Mutations in a minibinder against a Campylobacter lari BspA family protein

The binder covered a surface near the start of the target chain, made mostly of loops, where exposed hydrophobic side chains lay among acidic residues and accessible backbone groups. The target was a BspA family leucine-rich repeat surface protein from Campylobacter lari, possibly a single domain of it, and the binder was a helical minibinder of 69 residues. All structures and binding effects described here were predicted by computation, and none was measured.

Target sequence: MIEDEINLKDIDTRFITDMSELFKNSTRSDFKGLKYWDVSNVKSMASMFEGCENFNQDLSSWDVSNVKSMASMFEGCENFNQDLSSWDTSKVDYMHKMFRNCHKLDKSIAQKWKLEQDYLF

Starting binder sequence: MSPEERKKVEELLEAVKNAKTSSELLRAILDAPPSVDKRIPKELANSKSSEEAKERLAAALEKVLAENQ

Modelled complex:
């Protein structure tokens, strides 16, 4: 064991309603454990991972059905290539630039969500 | 606890008290120093709201600072 750090998995997020900008421009190299977060009460994820060049975690298990904004959520996540098409985005009001500069992400998700590519990308 | 680690705990306490949103509270928690990294999950698990979490965390951090003078 090289370092003693707070394990993201151990953080109880059930009462958290706003995760906007939480990791914006973070230089963290390790996002393990995020997939176990309960985000079902979160209303905004705007810019949550904006500028995280190394971010590439599978968040498909997250219940995002109550989220209202995902604007710029993954903007600048240049290595991100996870399939989020299973997300229920029907309540999201703002998704502009959600995947701007996600150079490795399959753009077919725009068709799945019935959105224009240049709105998301 | 080293003087530098004590300073980080004091800074964490201030950030917890001043957090105005659940995002600010969570961000402060993510930077917690090793001396308190196991205490924070326990206090969050016992909390039902951001307000309760702030109260419980502040009390726990004040106790850590008092016990490590």
């Amino acid at each position: 064991m090289i370092e003693d750090e707070i394990n993201l998995k151990d953080i109880d997020t059930r009462f958290i309603t706003d995760m906007s900008e939480l990791f914006k421009n973070s230089t963290r190299s390790d996002f393990k454990g995020l997939k176990y977060w309960d985000v079902s009460n979160v209303k905004s994820m705007a810019s949550m991972f904006e500028g995280c060049e190394n971010f590439n975690q599978d968040l498909s298990s997250w219940d995002v059905s109550n989220v209202k904004s995902m604007a710029s959520m993954f903007e600048g996540c240049e290595n991100f290539n996870q399939d989020l098409s299973s997300w229920d985005t029907s309540k999201v009001d703002y998704m502009h630039k959600m995947f701007r500069n996600c150079h490795k992400l399959d753009k077919s998700i725009a068709q799945k969500w019935k959105l224009e590519q240049d709105y998301l990308f | 606890m080293s003087p530098e680690e004590r300073k980080k705990v004091e800074e964490l306490l201030e950030a917890v008290k001043n957090a105005k949103t659940s995002s600010e509270l969570l961000r402060a928690i993510l930077d917690a120093p090793p001396s308190v990294d196991k205490r924070i999950p326990k206090e969050l698990a016992n909390s039902k709201s951001s307000e309760e979490a702030k109260e419980r965390l502040a009390a726990a951090l004040e106790k850590v600072l008092a016990e490590n003078q």

In the starting model, binder helix 2 lay along the target from Ile16 to Phe23, helix 3 reached target Ile6 and Asp10, and helices 3 and 4 met around target Phe15. Each variant was made from the current lead, the best design up to that point, and compared with it.

Ser50Trp changed a serine in binder helix 4 that rested against target Phe15. Against the starting design, predicted binding was about equivalent, and the mutation was not kept. The tryptophan also touched Phe15 but found no other partner, which suggested that its extra bulk went largely unused.

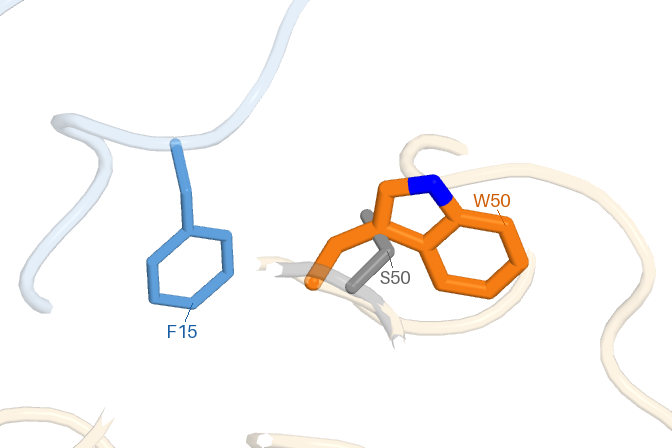
Ser50Trp beside target Phe15, with the old side chain in gray, the new one in orange and the target in blue. Only one of the repeated predictions is pictured each time, with dashes for its possible hydrogen bonds; the discussion ignores those that don't recur across predictions.

Ile29Pro replaced a helix 2 isoleucine that only grazed target Ile6 and Ile11. The variant was predicted to bind more loosely than the current lead and was dropped. It could not be placed reliably on the target. Proline lacks the backbone NH needed for helical hydrogen bonding, so a disturbed helix 2 was a likelier cause than the loss of such faint contacts.

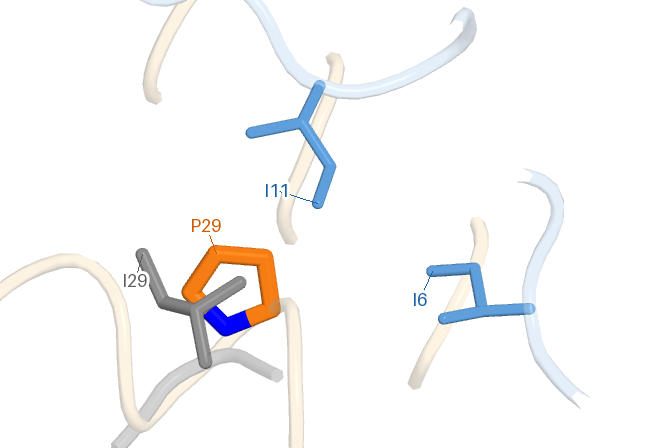
Ile29Pro with target Ile6 and Ile11.

Arg27Tyr altered a helix 2 arginine that hydrogen-bonded to the backbone of target Glu21 and leaned on target Leu22. The computed effect on binding was negative, so arginine stayed. No dependable model of the complex emerged, but a rigid tyrosine ring was plausibly unable to reach the backbone as the long, flexible arginine had.

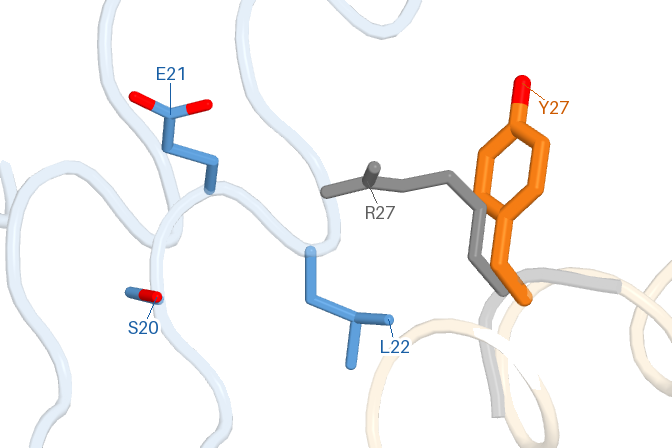
Arg27Tyr with target Ser20, Glu21 and Leu22.

Leu30Phe enlarged a helix 2 leucine seated on target Leu22 and Phe23. It had a roughly neutral influence on modelled binding and was not adopted. Phenylalanine kept both partners and added target Leu8 and Ile11, while binder Ser23 picked up target Met19. However, binder Leu26 lost target Ile11 and Trp37, and binder Ser50 lost target Phe15, so gains and losses may have cancelled.

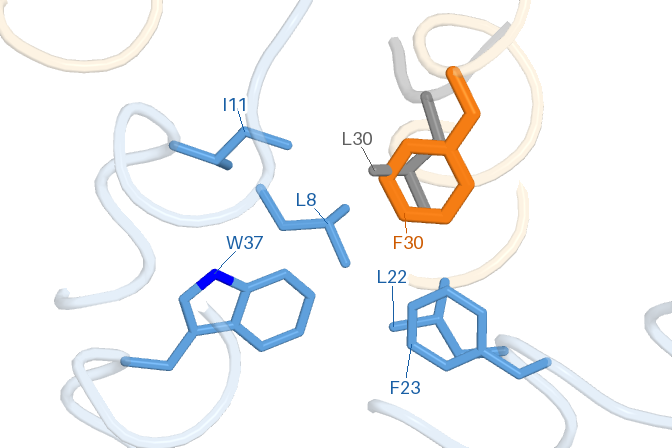
Leu30Phe among target Leu8, Ile11, Leu22, Phe23 and Trp37.

Asp37Trp replaced an aspartate in binder helix 3 that touched target Ile6 and sat close to the negatively charged target Asp4. Predicted binding was better, and this variant became the current lead. The tryptophan lay along target Glu3, Asp4, Glu5 and Ile6. Further along, binder Asn46 gained hydrogen bonds to target Asp12 and Arg14, and binder Ser47 met target Phe15. The gain probably came from laying a broad ring over this loop, perhaps helped by relief of the charge repulsion.

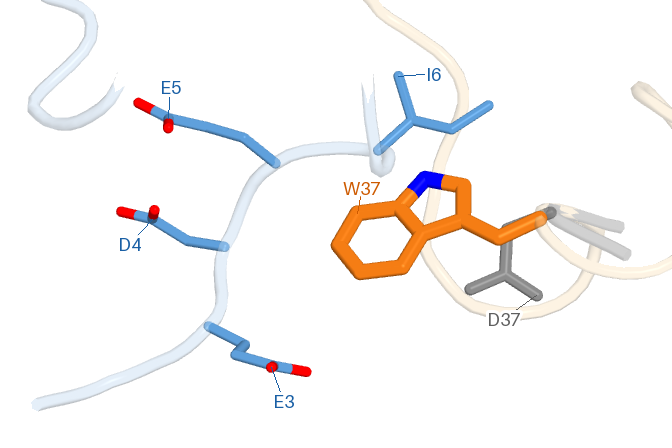
Binder Asp37Trp with target Glu3, Asp4, Glu5 and Ile6.

Leu26Phe changed a helix 2 leucine nestled against Ile16, Leu22 and Trp37 of the target. The variant was expected to bind less tightly than the current lead and was set aside. The ring kept those partners and added target Ile11 and Thr13, but binder Ser22 lost its hydrogen bond to the target Thr17 backbone, and binder Leu25 left target Phe15. The larger side chain may have kept the helix from seating closely.

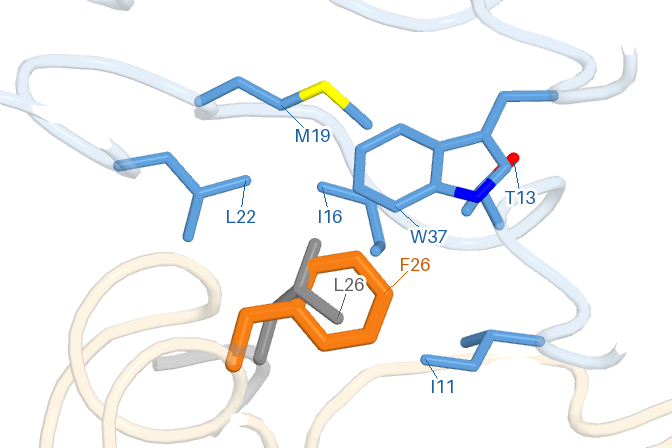
Leu26Phe among target Ile11, Thr13, Ile16, Met19, Leu22 and Trp37.

Ser23Asp altered a helix 2 serine lying against target Asp18. Its predicted effect on binding was strongly negative, and serine was retained. The aspartate still touched Asp18, putting two negative charges side by side, and their repulsion was the likely cause. Binder Ala45 gained a backbone hydrogen bond to target Arg14, but binder Asn46 lost its bonds to target Asp12 and Arg14, and binder Leu25 lost target Phe15.

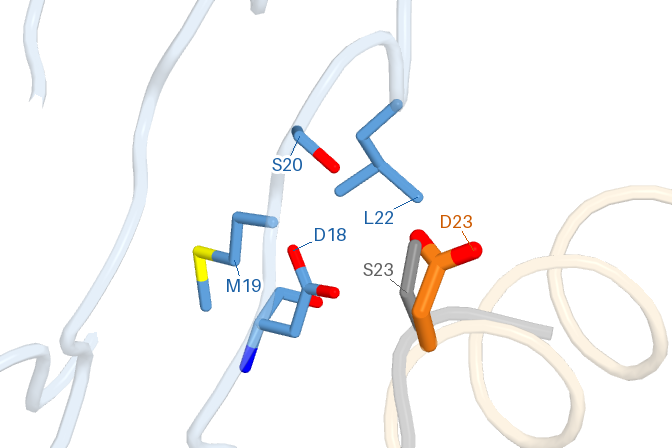
Ser23Asp with target Asp18, Met19, Ser20 and Leu22.

Trp37Leu exchanged the binder tryptophan that spanned target Glu3 to Ile6. It strongly disfavored binding in the prediction and was discarded. Leucine reached only Ile6. Binder Ile40 and Pro41 also came away from target Ile6 and Asp10, respectively, and binder Ser22 lost its bond to target Thr17. Since leucine is uncharged too, the tryptophan's value seemed to lie in its broad surface and not merely in removing an acid.

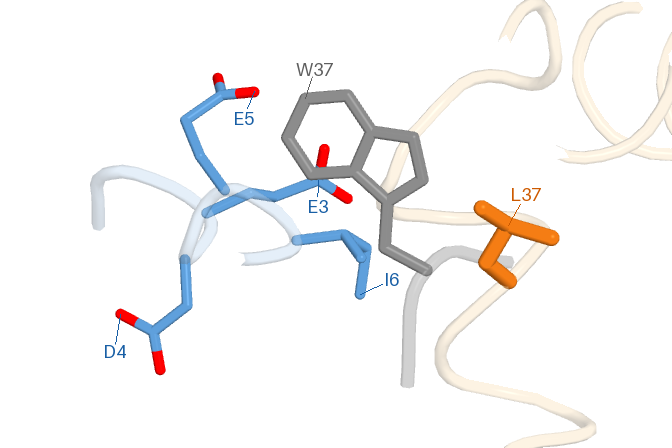
Binder Trp37Leu with target Glu3, Asp4, Glu5 and Ile6.

Ser47Leu changed a binder loop serine in contact with target Phe15. Computed binding was about equivalent to that of the current lead, which stayed in place. Although larger, the leucine only brushed Phe15, so this position seemed poorly placed to add hydrophobic packing.

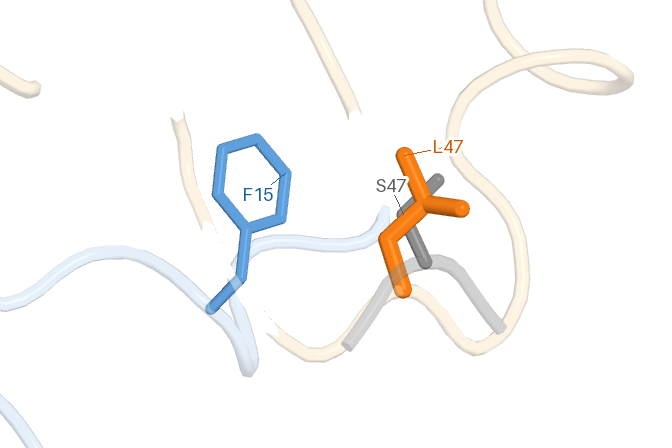
Ser47Leu beside target Phe15.

Leu44Val shortened a helix 3 leucine that also pressed on target Phe15. The variant was predicted to be on par with the current lead and was not carried forward. Valine still reached the ring, suggesting that a smaller hydrophobic side chain sufficed here.

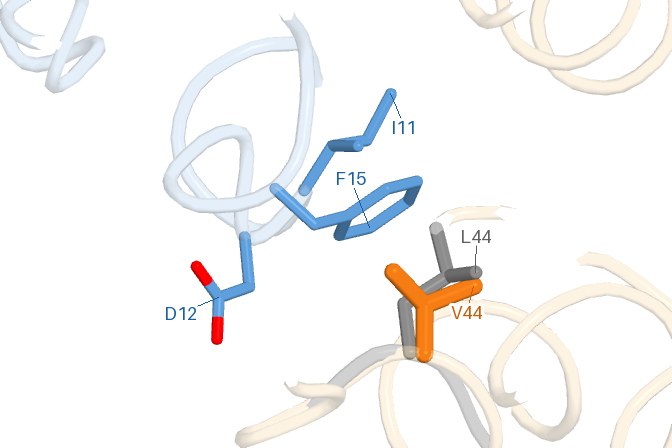
Leu44Val with target Ile11, Asp12 and Phe15.

Ser50Asn returned to the helix 4 serine on target Phe15. The modelled effect on binding was about neutral, and serine remained. Asparagine made only glancing contact with the ring. Together with the tryptophan variant, this implied that binder position 50 contributed little.

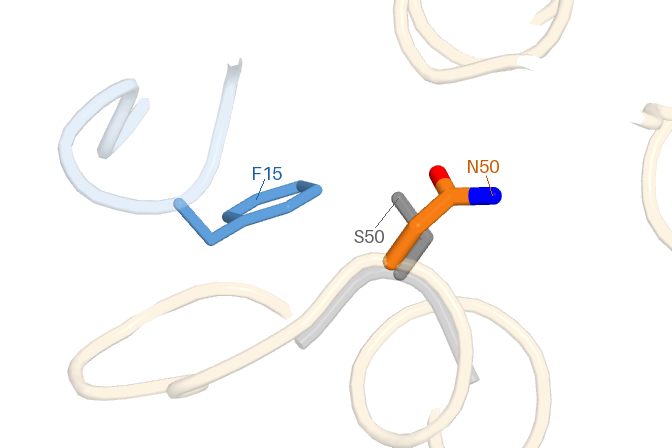
Ser50Asn beside target Phe15.

Ser49Tyr replaced a binder loop serine at the fringe of target Phe15. It was predicted to disfavor binding and was dropped. The tyrosine found no consistent partner, and the binder shifted on the target. Binder Ser22 lost its hydrogen bonds to the backbone of target Thr17 and Asp18, and binder Leu25 left Phe15. In exchange, binder Ser23 bonded to the Asp18 backbone, and binder Leu30 and Lys48 met target Ile11 and Phe15, respectively. The cost appeared to be indirect, through the altered seating.

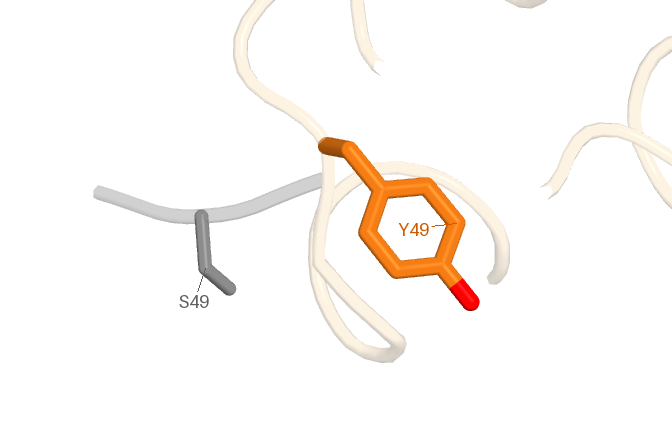
Ser49Tyr with the old binder laid onto the new pose, and no target residue close enough to be drawn.

Leu30Arg altered the helix 2 leucine on target Leu22 and Phe23. Predicted binding was far worse than for the current lead, so leucine stayed. The variant had no trustworthy bound arrangement. A likely reason was the cost of pushing a charged group into a hydrophobic patch that had accommodated both leucine and phenylalanine.

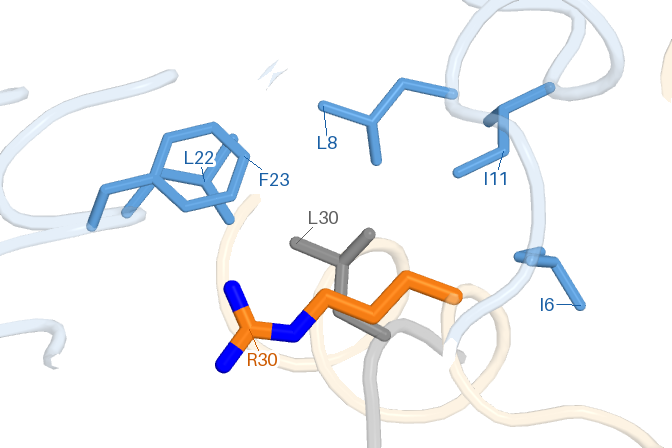
Leu30Arg among target Ile6, Leu8, Ile11, Leu22 and Phe23.

Ala53Gly changed a helix 4 alanine whose methyl group touched target Phe15. The binder was expected to be looser than the current lead, and alanine was kept. Glycine scarcely reached the ring. Both the missing methyl and glycine's tendency to destabilize helices could have contributed.

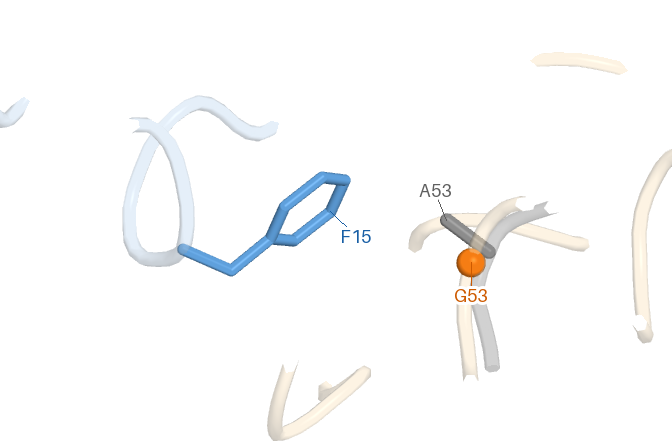
Ala53Gly beside target Phe15.

Pro41Ile replaced a helix 3 proline resting on target Asp10. The computed effect on binding was strongly positive, and the variant, which also carried Asp37Trp, became the current lead. Isoleucine touched both Asp10 and target Ile6. Meanwhile binder Ile40 lost Ile6, binder Leu25 lost target Phe15, and binder Asn46 lost its backbone hydrogen bond to target Asp12. The contacts alone did not explain so large a gain, and replacing proline with a branched hydrophobic residue may have let helix 3 sit more favorably.

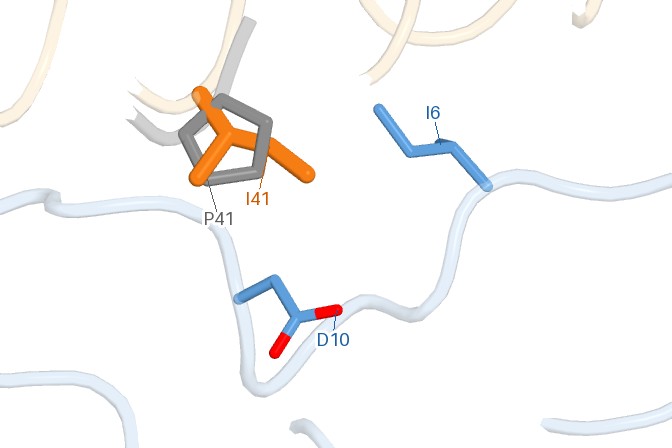
Pro41Ile with target Ile6 and Asp10.

Leu30Ile and Ser49Asn came together, changing the helix 2 leucine on target Leu22 and Phe23 and the loop serine that skimmed target Phe15. The pair strongly disfavored modelled binding, and neither was kept. The complex was too uncertain for contacts to be read. Isoleucine, which branches nearer the backbone, may have fitted the patch poorly, but position 49 had also been sensitive, and neither mutation was tried alone.

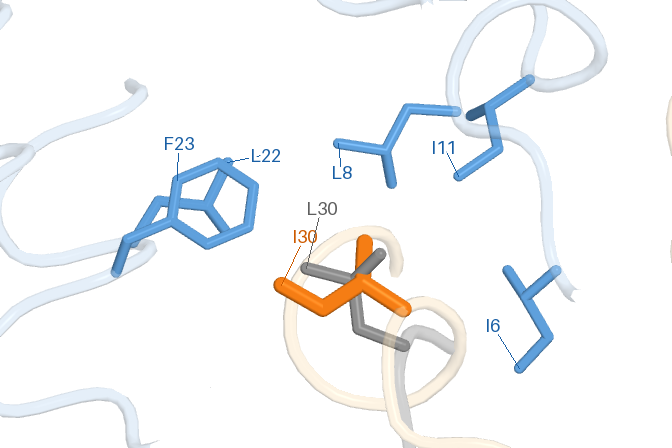
Leu30Ile among target Ile6, Leu8, Ile11, Leu22 and Phe23.

Arg39Pro and Leu44Met were paired in helix 3, where the arginine had no lasting target contact and the leucine lay on target Phe15. Predicted binding was better, and both mutations entered the current lead. Proline likewise had no regular partner, and methionine stayed on Phe15. The flexible methionine may have fitted the ring more closely, or proline may have stiffened the early part of the helix. The unchanged contacts did not explain the gain, and neither mutation could be credited separately.

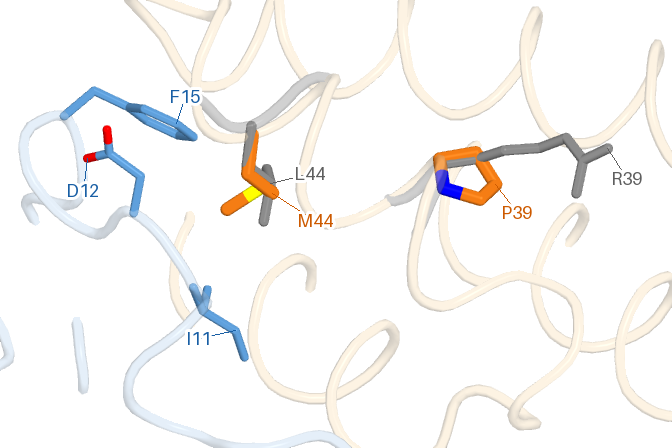
Leu44Met and Arg39Pro with target Ile11, Asp12 and Phe15.

Ser23Gln and Trp37Ile changed two separate parts of the binder. The serine touched target Asp18 and Met19, shared a backbone-to-backbone hydrogen bond with Asp18 and bonded to the target Ser20 backbone, while the tryptophan covered target Asp4, Glu5 and Ile6. The variant was predicted to bind more loosely than the current lead and was set aside. Glutamine kept the serine's contacts except the hydrogen bond with Asp18, and isoleucine kept Glu5 and Ile6 but missed Asp4. Either loss could have mattered, the second echoing Trp37Leu.

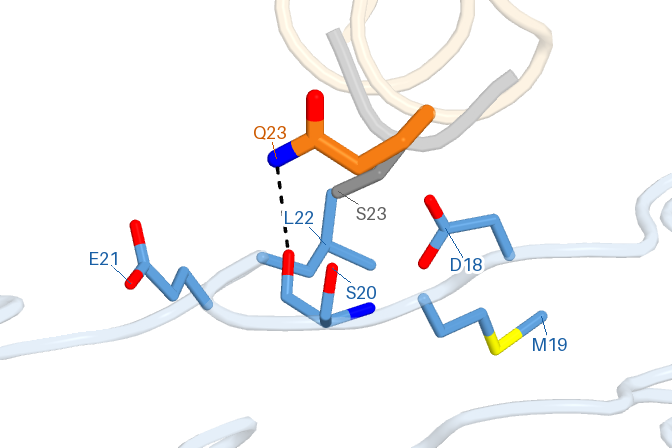
Ser23Gln with target Asp18, Met19, Ser20, Glu21 and Leu22.

Ile41Val trimmed the helix 3 isoleucine that touched target Ile6 and Asp10. Its predicted effect on binding was about neutral, and isoleucine remained. Valine kept only Asp10. This suggested that the earlier gain at this position owed less to reaching Ile6 than to having a branched hydrophobic residue in place of proline.

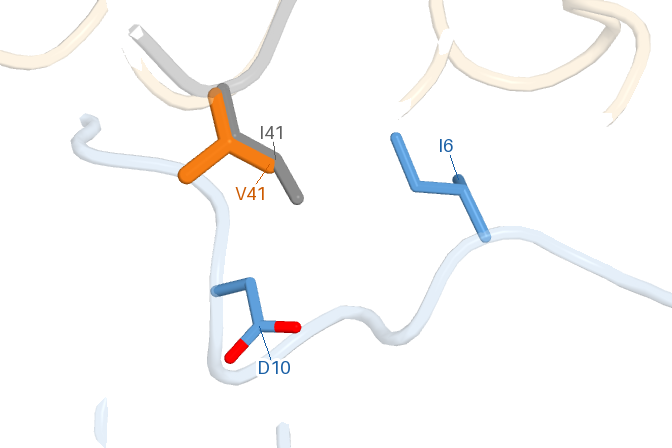
Ile41Val with target Ile6 and Asp10.

The best design overall carried Asp37Trp, Arg39Pro, Pro41Ile and Leu44Met. It was predicted to bind far better than the starting design, and its interface was modelled with confidence.

Final binder sequence: MSPEERKKVEELLEAVKNAKTSSELLRAILDAPPSVWKPIIKEMANSKSSEEAKERLAAALEKVLAENQ

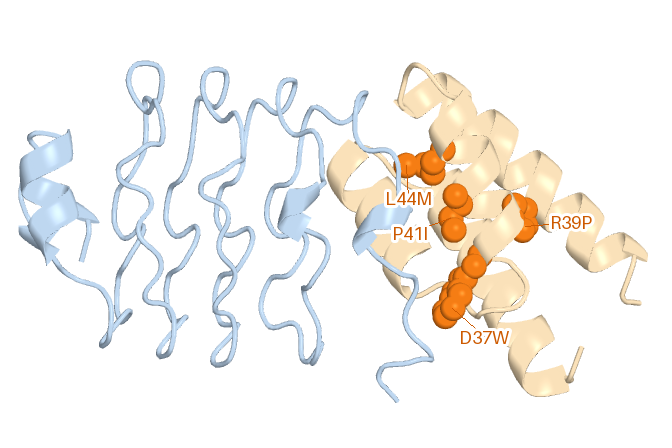
The whole final complex, with the target in pale blue, the binder in pale orange and the side chains that differ from the start as orange spheres.

On binder helix 2, the predictions favored keeping polar residues that bonded to the target's loop backbone: Ser22 to Thr17 and Asp18, Ser23 to Asp18 and Ser20, and Arg27 to Glu21. Ser22 was never varied, so its role rested on contacts alone. Beside them, leucine suited binder position 26, against target Ile16, Leu22 and Trp37, and leucine or phenylalanine suited position 30, against target Leu22 and Phe23.

On binder helix 3, they favored a broad tryptophan ring at 37 across target Asp4 to Ile6, and isoleucine or valine at 41 against target Asp10. Around target Phe15, they favored a hydrophobic residue at binder position 44, best as methionine paired with Pro39, and alanine over glycine at 53, while 47 and 50 tolerated the changes tried. The binder substitutions they disfavored were an acid at 23, phenylalanine at 26, tyrosine at 27 or 49, proline at 29, arginine at 30 and a smaller aliphatic side chain in place of the tryptophan at 37, along with the pairs Leu30Ile with Ser49Asn and Ser23Gln with Trp37Ile.